The starting design is a 69-residue minibinder that lays its second helix across a bacterial HAD family phosphatase, with some help from its first helix. All structures and binding outcomes here are model predictions, with no assay behind them.

Target: MYKAVLFDFDGIILQSAGTHARIWKEILLNEFDLEIDARDIYLDEGRPTTDIALSIFKKYNLEISHEEAHRIAEKKQAAYFNAKTPDFYPEAPGVVEYLKEKGILTAVVTGTRRANIDRVLTPHIKGLFNDFITAERYTNGKPHPEPFLNGAKHLGVDPQESIVVENAPLGVRAAKAAGAHVIAVCTTLSAEDLHEADEILPDFHALQVRFRELFD

Starting binder: MILTIEEYKEQYEKAEGFYDQLMKLLDEMKNNGSDSDAIIAMIMLVMDADDFVEKLDWFIDEEELEERR

This is the structural model for those sequences.
């Protein structure tokens, strides 16, 4: 059966998706008079920050040089680093503790840099996970399967023995490509957006119920 | 020219120390009202230093995994 659960971080453990979207909206409006929808950011969640900038401009049929995209990506990263730390989803620590009690291995697999995780994790919460696969620990990010393959490898399990919990289309694709069982949670996007997942759950409460069905 | 795992761990500890010093300077700059562009530049330096620390940690983890095979 399943031996591990690989969690996305932003939008699954941390209520950060809105903060990322707000910062992007502020930068793009202020510097380019470009008004975007938060959905544009949610769909691109998981991409490297410069690639998110490039993707947004392409979506709006605007041109931007790679140099300028990199500049605004740095500004976004600095703004996020300075922003008020988002809250955890209230259920998230308890879910990870439950899995640990059941002997299920857990890791965070994220497109974010380790610095952003270290700023929010207490020693207690950090100790709940067996490993962290952050952006520094792979070459090819989501939707490439490498981040989840690295997570499974470092936990010592087969990807087919892993459940991935994701909230974004790029992460769902990465996890499917890795061969894991994918549970999507609609924390930021709709079930229609997450249709490639093996299971789609409306919220963290449903995830808790599902895990009890699997591991009790 | 390949370092031992112990030598990489020594580099890791030194890199952590450097990161800690950069964080202290960043806090100082924020508290004394330094220029916003300078603060942005320092934040990026802090994040790059942390990236380096994490890449050393990852390399050590991979080497230790290989030795157990």
């Amino acid at each position: 059966m399943y031996k591990a659960v690989l969690f996305d971080f932003d939008g699954i453990i941390l209520q950060s998706a809105g903060t990322h979207a707000r910062i992007w909206k502020e930068i793009l409006l202020n510097e380019f008079d470009l008004e975007i929808d938060a959905r544009d950011i949610y769909l691109d969640e998981g991409r490297p920050t410069t690639d998110i900038a490039l993707s947004i401009f392409k979506k709006y049929n605007l041109e931007i040089s790679h140099e300028e995209a990199h500049r605004i990506a740095e500004k976004k990263q600095a703004a996020y680093f300075n922003a008020k730390t988002p809250d955890f989803y209230p259920e998230a620590p308890g879910v990870v503790e439950y899995l640990k009690e059941k002997g299920i291995l857990t890791a965070v697999v994220t497109g974010t840099r380790r610095a952003n995780i270290d700023r929010v994790l207490t020693p207690h919460i950090k100790g709940l996970f067996n490993d962290f696969i952050t952006a520094e620990r792979y070459t090819n990010g989501k939707p490439h399967p490498e981040p989840f393959l690295n997570g499974a490898k470092h936990l010592g399990v087969d990807p087919q023995e892993s459940i991935v919990v994701e909230n974004a289309p790029l992460g769902v694709r990465a996890a499917k490509a890795a061969g894991a069982h994918v549970i999507a949670v609609c924390t930021t996007l709709s079930a229609e957006d997450l249709h490639e997942a093996d299971e789609i759950l409306p919220d963290f409460h449903a995830l808790q119920v599902r895990f009890r069905e699997l591991f009790d | 020219m390949i370092l031992t795992i112990e030598e990489y761990k020594e580099q890791y500890e030194k890199a952590e120390g450097f990161y800690d010093q950069l964080m202290k300077l960043l806090d100082e700059m924020k508290n004394n009202g330094s220029d916003s562009d300078a603060i942005i530049a320092m934040i990026m330096l802090v994040m790059d230093a942390d990236d380096f620390v994490e890449k050393l940690d990852w390399f050590i983890d991979e080497e230790e995994l290989e030795e157990r095979r």

Any residue numbered above 69 here belongs to the target; the rest are the binder's. At one end of the interface, M23, I43, M44 and M47 cover the surface around A78 and F81. Further along helix 2, acidic side chains pair with the target's R113, R114, R137 and K153, although some also sit near its acidic D118 and E136.

## Variant 1: M23I, M44G, D51T

Predicted affinity is about the same as the parent's. The methionine contacts with F81 (from 23) and with E74 and A78 (from 44) disappear. T51 trades the R113 salt bridge for hydrogen bonds to R113 and E136, and removing a negative charge beside E136 may offset the lost packing. The parent stays.

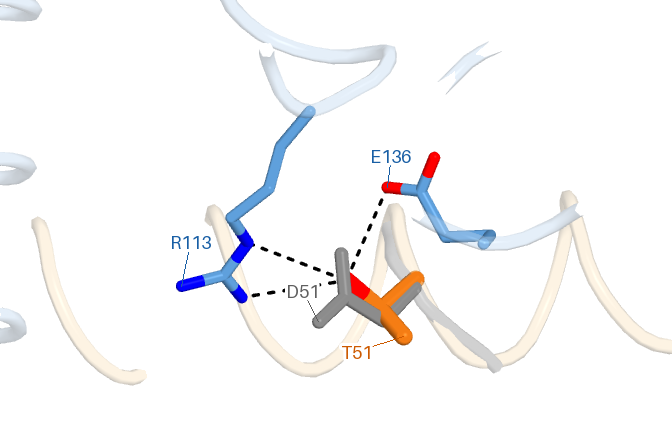
D51T beside R113 and E136, with the old side chain in gray, the new one in orange and target residues in blue. Throughout, dashed lines are the polar contacts of just the one model drawn; the description keeps to bonds found in a majority of the models.

## Variant 2: M47Y, K55H, D57I

The modelled interaction barely changes, so none of these is kept. Y47 holds on to Q77 and R113 but swaps F81 for A115. I57 loses the R137 salt bridge, and H55 makes no lasting contact. The binder also shifts, bringing helix 1 against R114 and D118, which may compensate.

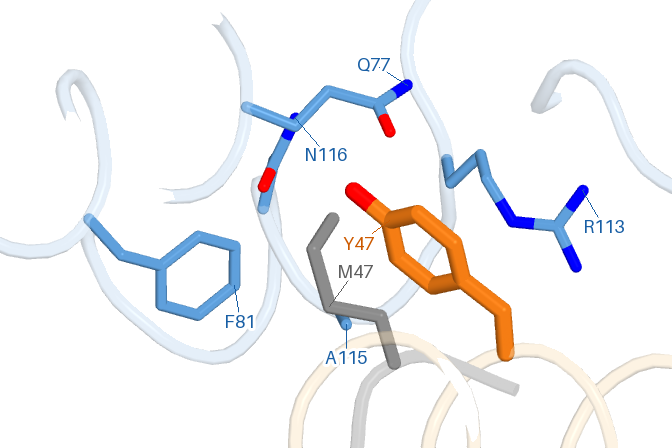
M47Y among the target's Q77, F81, R113, A115 and N116.

## Variant 3: Q21E, E54Y

This pair is computed to be roughly neutral and is not carried forward. Position 21 is off the interface. Y54 replaces the salt bridges to R114 and R137 with packing against both, and hydrogen-bonds to the F132 backbone. A negative charge at 54 therefore looks dispensable.

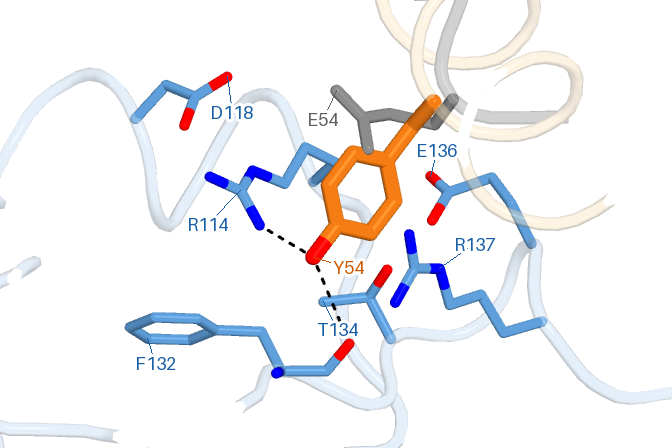
E54Y with the target's R114, D118, F132, T134, E136 and R137.

## Variant 4: V46P, D48E

Together these are predicted to destabilize the complex and are dropped. In the parent, V46 grazes F81 and D48 pairs with R113. The variant has no reliable pose to inspect, but proline is a natural suspect because it interrupts a helix's backbone hydrogen bonding.

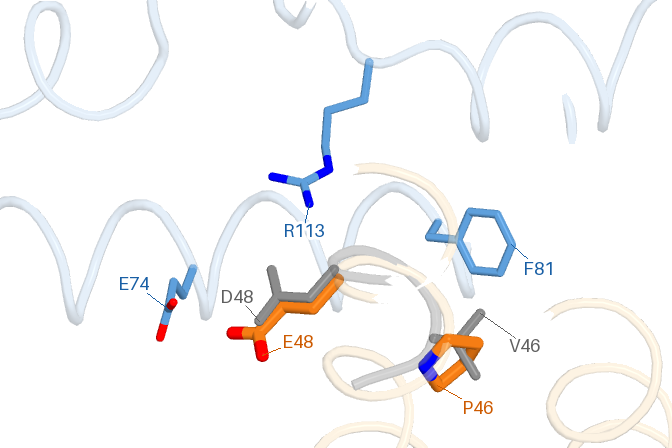
V46P and D48E near the target's E74, F81 and R113.

## Variant 5: V46K, E62R, R69E

Predicted affinity falls sharply, and the parent stands. E62 had paired with K153 and hydrogen-bonded to H154, so arginine could turn attraction into repulsion, while K46 puts a charge near F81. E69 might be expected to suit K153, but with the pose uncertain, the effects cannot be separated.

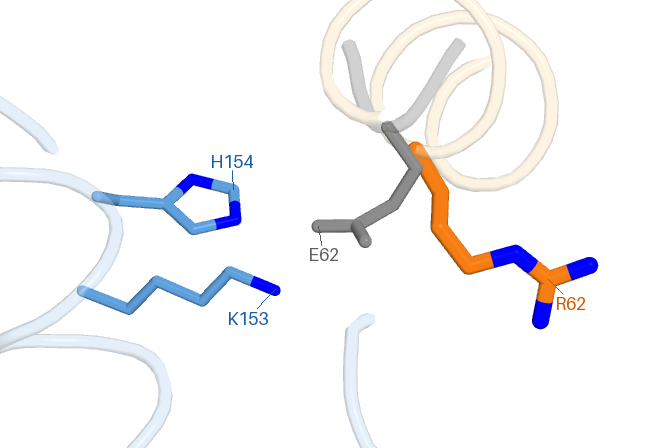
E62R beside the target's K153 and H154.

## Variant 6: E54H, L56I

The modelled interaction gets stronger, making this the new parent. H54 gives up the glutamate's salt bridges but still packs on R114 and E136, and it hydrogen-bonds to D118 where E54 had faced a like charge. That relief is a plausible source of the gain, though I56, which makes no steady target contact, could help indirectly.

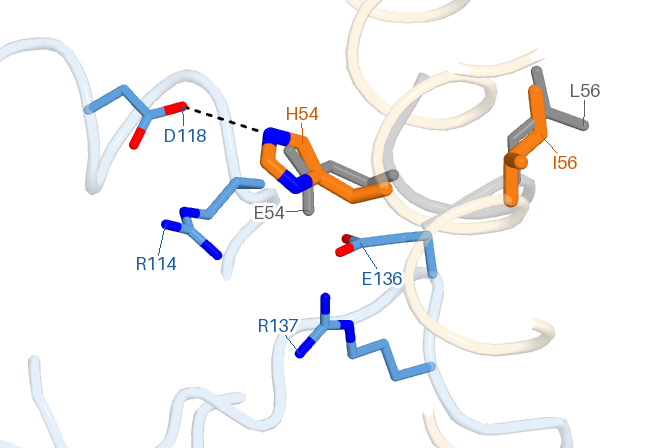
E54H and L56I, with the target's R114, D118, E136 and R137.

## Variant 7: I43V, M44R

Predicted affinity is lower, so both are discarded. V43 still covers A78 and F81, with a smaller side chain. R44 only brushes E74, K75 and A78, whereas methionine had packed on E74 and Q77. Looser packing may be responsible, along with loss of the H54 hydrogen bond to D118.

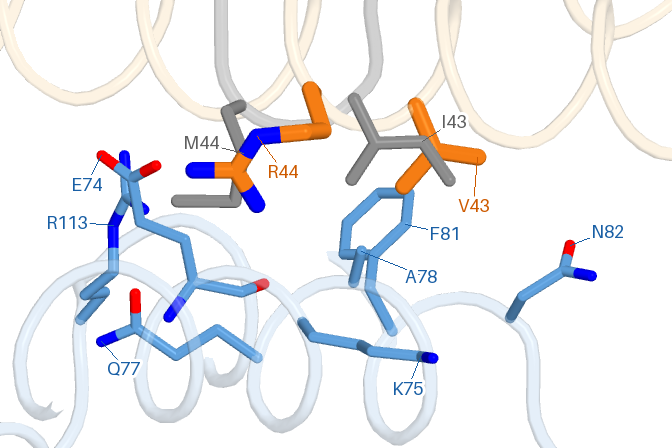
I43V and M44R against the target's E74, K75, Q77, A78, F81, N82 and R113.

## Variant 8: M47Y, D51K, W58Q

This combination is computed to be unfavorable and is not kept. No dependable pose emerges. K51 puts a positive charge where aspartate paired with R113, and Q58 removes a large ring that lay on I133, R137, N150 and H154. Both seem likelier causes than Y47, which appeared in the neutral variant 2.

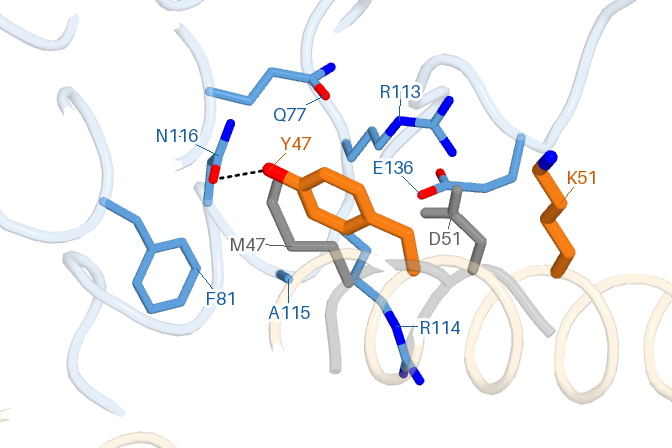
M47Y and D51K, with the target's Q77, F81, R113, R114, A115, N116 and E136.

## Variant 9: L26M, I43E, D61E

The modelled interaction gets much weaker, leaving the parent in place. L26 had just reached F81, and D61 lay against H154; both substitutions are conservative. I43E instead puts a carboxylate on the nonpolar A78 and F81, probably at a high cost in desolvation, though the pose is too uncertain to confirm this.

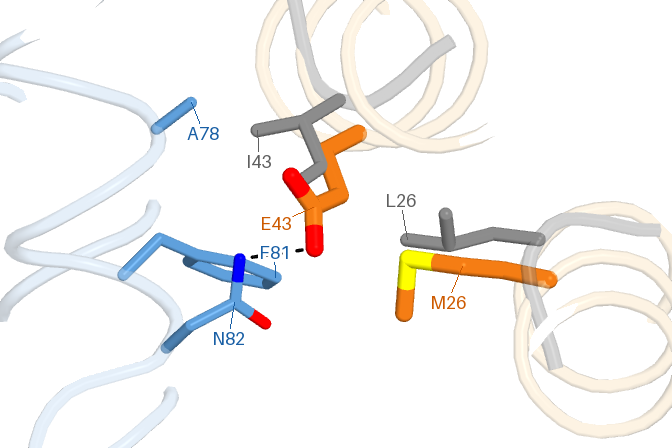
I43E and L26M near the target's A78, F81 and N82.

## Variant 10: M44R, W58E, L65D

These are predicted to destabilize the complex severely, and none is retained. Each puts a charge in place of a packing side chain: M44 on E74 and Q77, W58 around R137, and L65 on H154. The binder no longer settles into a clear pose, suggesting that nearby opposite charges cannot make up for that packing.

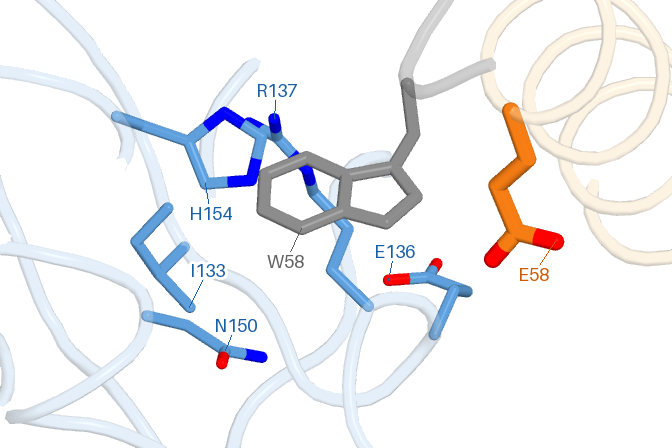
W58E among the target's I133, E136, R137, N150 and H154.

## Variant 11: K30N, M47L, L65M

Predicted affinity decreases, and the parent is unchanged. N30 loses the lysine's hydrogen bond to N82. L47 keeps F81 and R113 but leaves A115, while M65 reaches K153 as well as H154. The lost N82 bond could explain the decline, although H54 also lets go of D118.

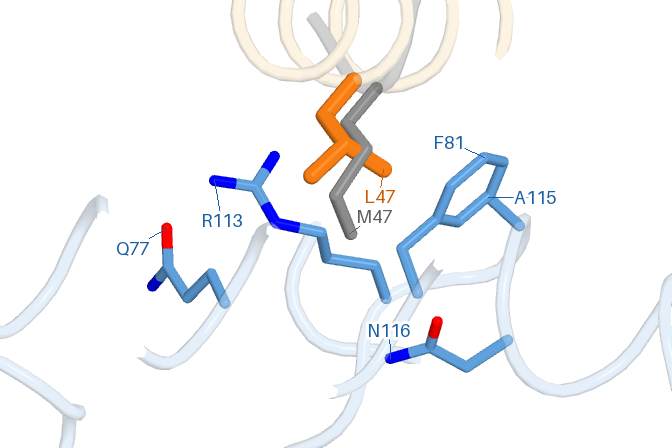
M47L with the target's Q77, F81, R113, A115 and N116.

## Variant 12: M47L, D51E, F59I

Predicted affinity is much higher, and this becomes the parent. L47 packs on Q77, F81 and R113 and keeps the backbone hydrogen bond to R113. E51 only skims R113 and E136, and position 59 remains off the interface.

The contacts do not explain so large a gain, since D48 and position 51 both lose their R113 salt bridges and H54 loses its D118 bond. M47L was also in the weaker variant 11, so it cannot simply take the credit.

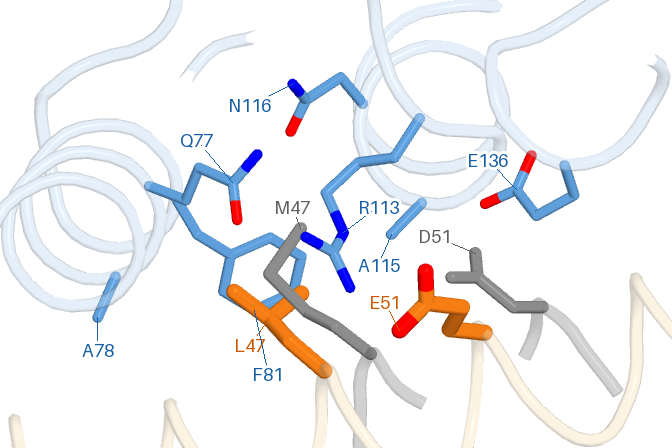
M47L and D51E, with the target's Q77, A78, F81, R113, A115, N116 and E136.

## Variant 13: H54N, W58Y

The pair is computed to be unfavorable and is set aside. N54 touches R114 and E136 just as histidine did. Y58 packs on R137 and hydrogen-bonds to its backbone, but no longer covers N150 or H154, and D57 loses its R137 salt bridge. Tryptophan's broader ring probably fits this site better.

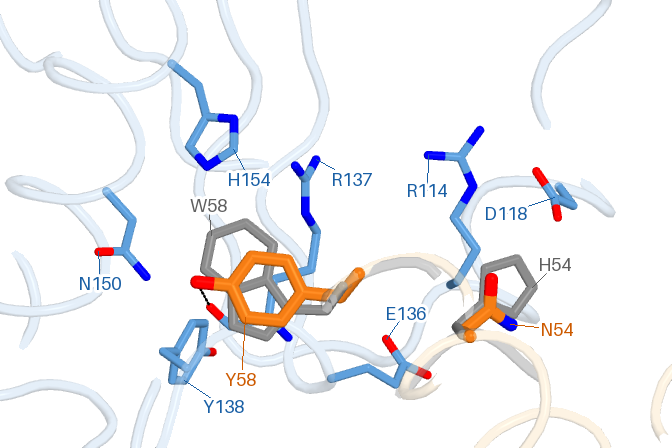
H54N and W58Y among the target's R114, D118, E136, R137, Y138, N150 and H154.

## Variant 14: S34A, M44I, D50S

This set is predicted to stabilize the complex and becomes the parent. A34 sits in a loop off the interface, and I44 packs on E74 but gives up K75 and A78. S50 loses the hydrogen bond to the A115 backbone but removes a negative charge near D118 and E136. Reduced repulsion may be the benefit, together with renewed M23 packing on F81 and an E51 salt bridge to R113.

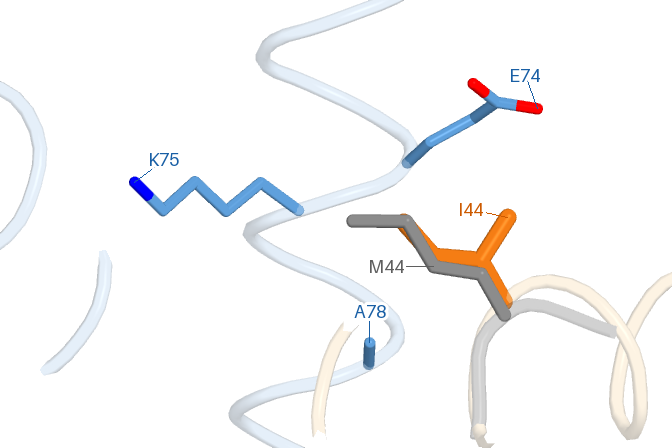
M44I beside the target's E74, K75 and A78.

## Variant 15: D48S, R69P

The modelled interaction gets weaker, so neither is adopted. Each removes a like-charge pairing, D48 with E74 and R69 with K153, which ought to help. S48 only brushes E74 and R113, P69 has no steady contact, and L47 stops packing on R113. These contacts offer no clear explanation.

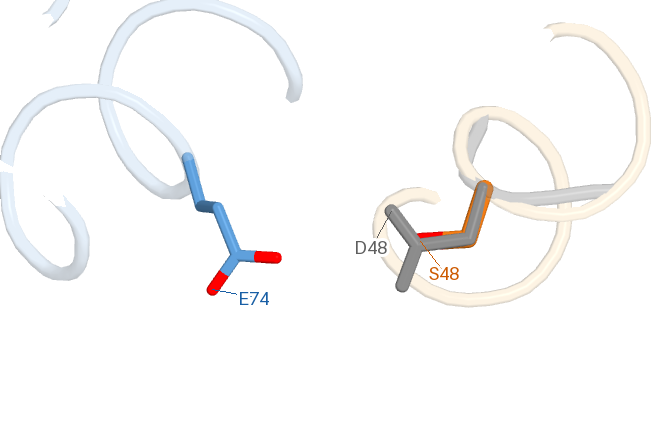
D48S beside the target's E74.

## Variant 16: L25I, A41D, R69Q

Predicted affinity is essentially unchanged, and the parent stays. Positions 25 and 41 make no steady target contact, and Q69 removes the charge near K153 without evident benefit. L47 again loses its R113 packing, so that loss alone is unlikely to explain variant 15.

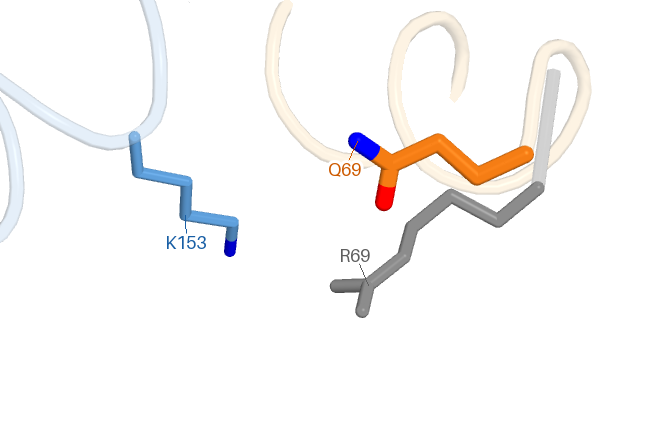
R69Q near the target's K153.

## The resulting design

Variant 14 is the best overall, with a confidently modelled interface and far higher predicted affinity than the start. It carries S34A, M44I, M47L, D50S, D51E, E54H, L56I and F59I.

Final binder: MILTIEEYKEQYEKAEGFYDQLMKLLDEMKNNGADSDAIIAMIILVLDASEFVHKIDWIIDEEELEERR

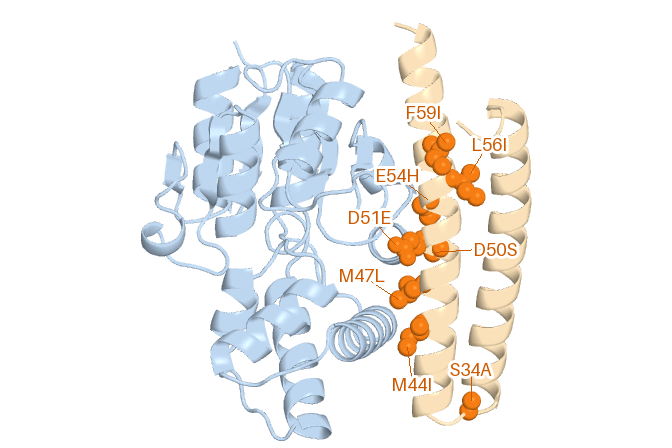
The final complex, with the target pale blue, the binder pale orange and side chains that differ from the start as orange spheres.

## What this target wants

Because mutations always came in groups, these preferences are inferences. The predictions favor nonpolar cover around the target's A78 and F81, supplied by the binder's M23, I40, I43 and L47, with I44 on E74 and K30 hydrogen-bonding to N82. Toward the other end, they favor tryptophan at 58, spanning R137, N150 and H154, and leucine at 65. Every variant replacing W58 has lower predicted affinity.

Acidic side chains suit the positions facing the target's basic residues: E51 for R113, D57 and D61 for R137, and E62 and E66 for K153. Not every salt bridge seems essential, since variants with T51 or I57 hold level. Near the acidic D118 and E136, the predictions lean toward uncharged residues, such as serine at 50 and histidine at 54.

They disfavor variants with charges at the packing positions 43, 44, 46, 58 and 65, positive charges at 51 or 62, or proline within helix 2.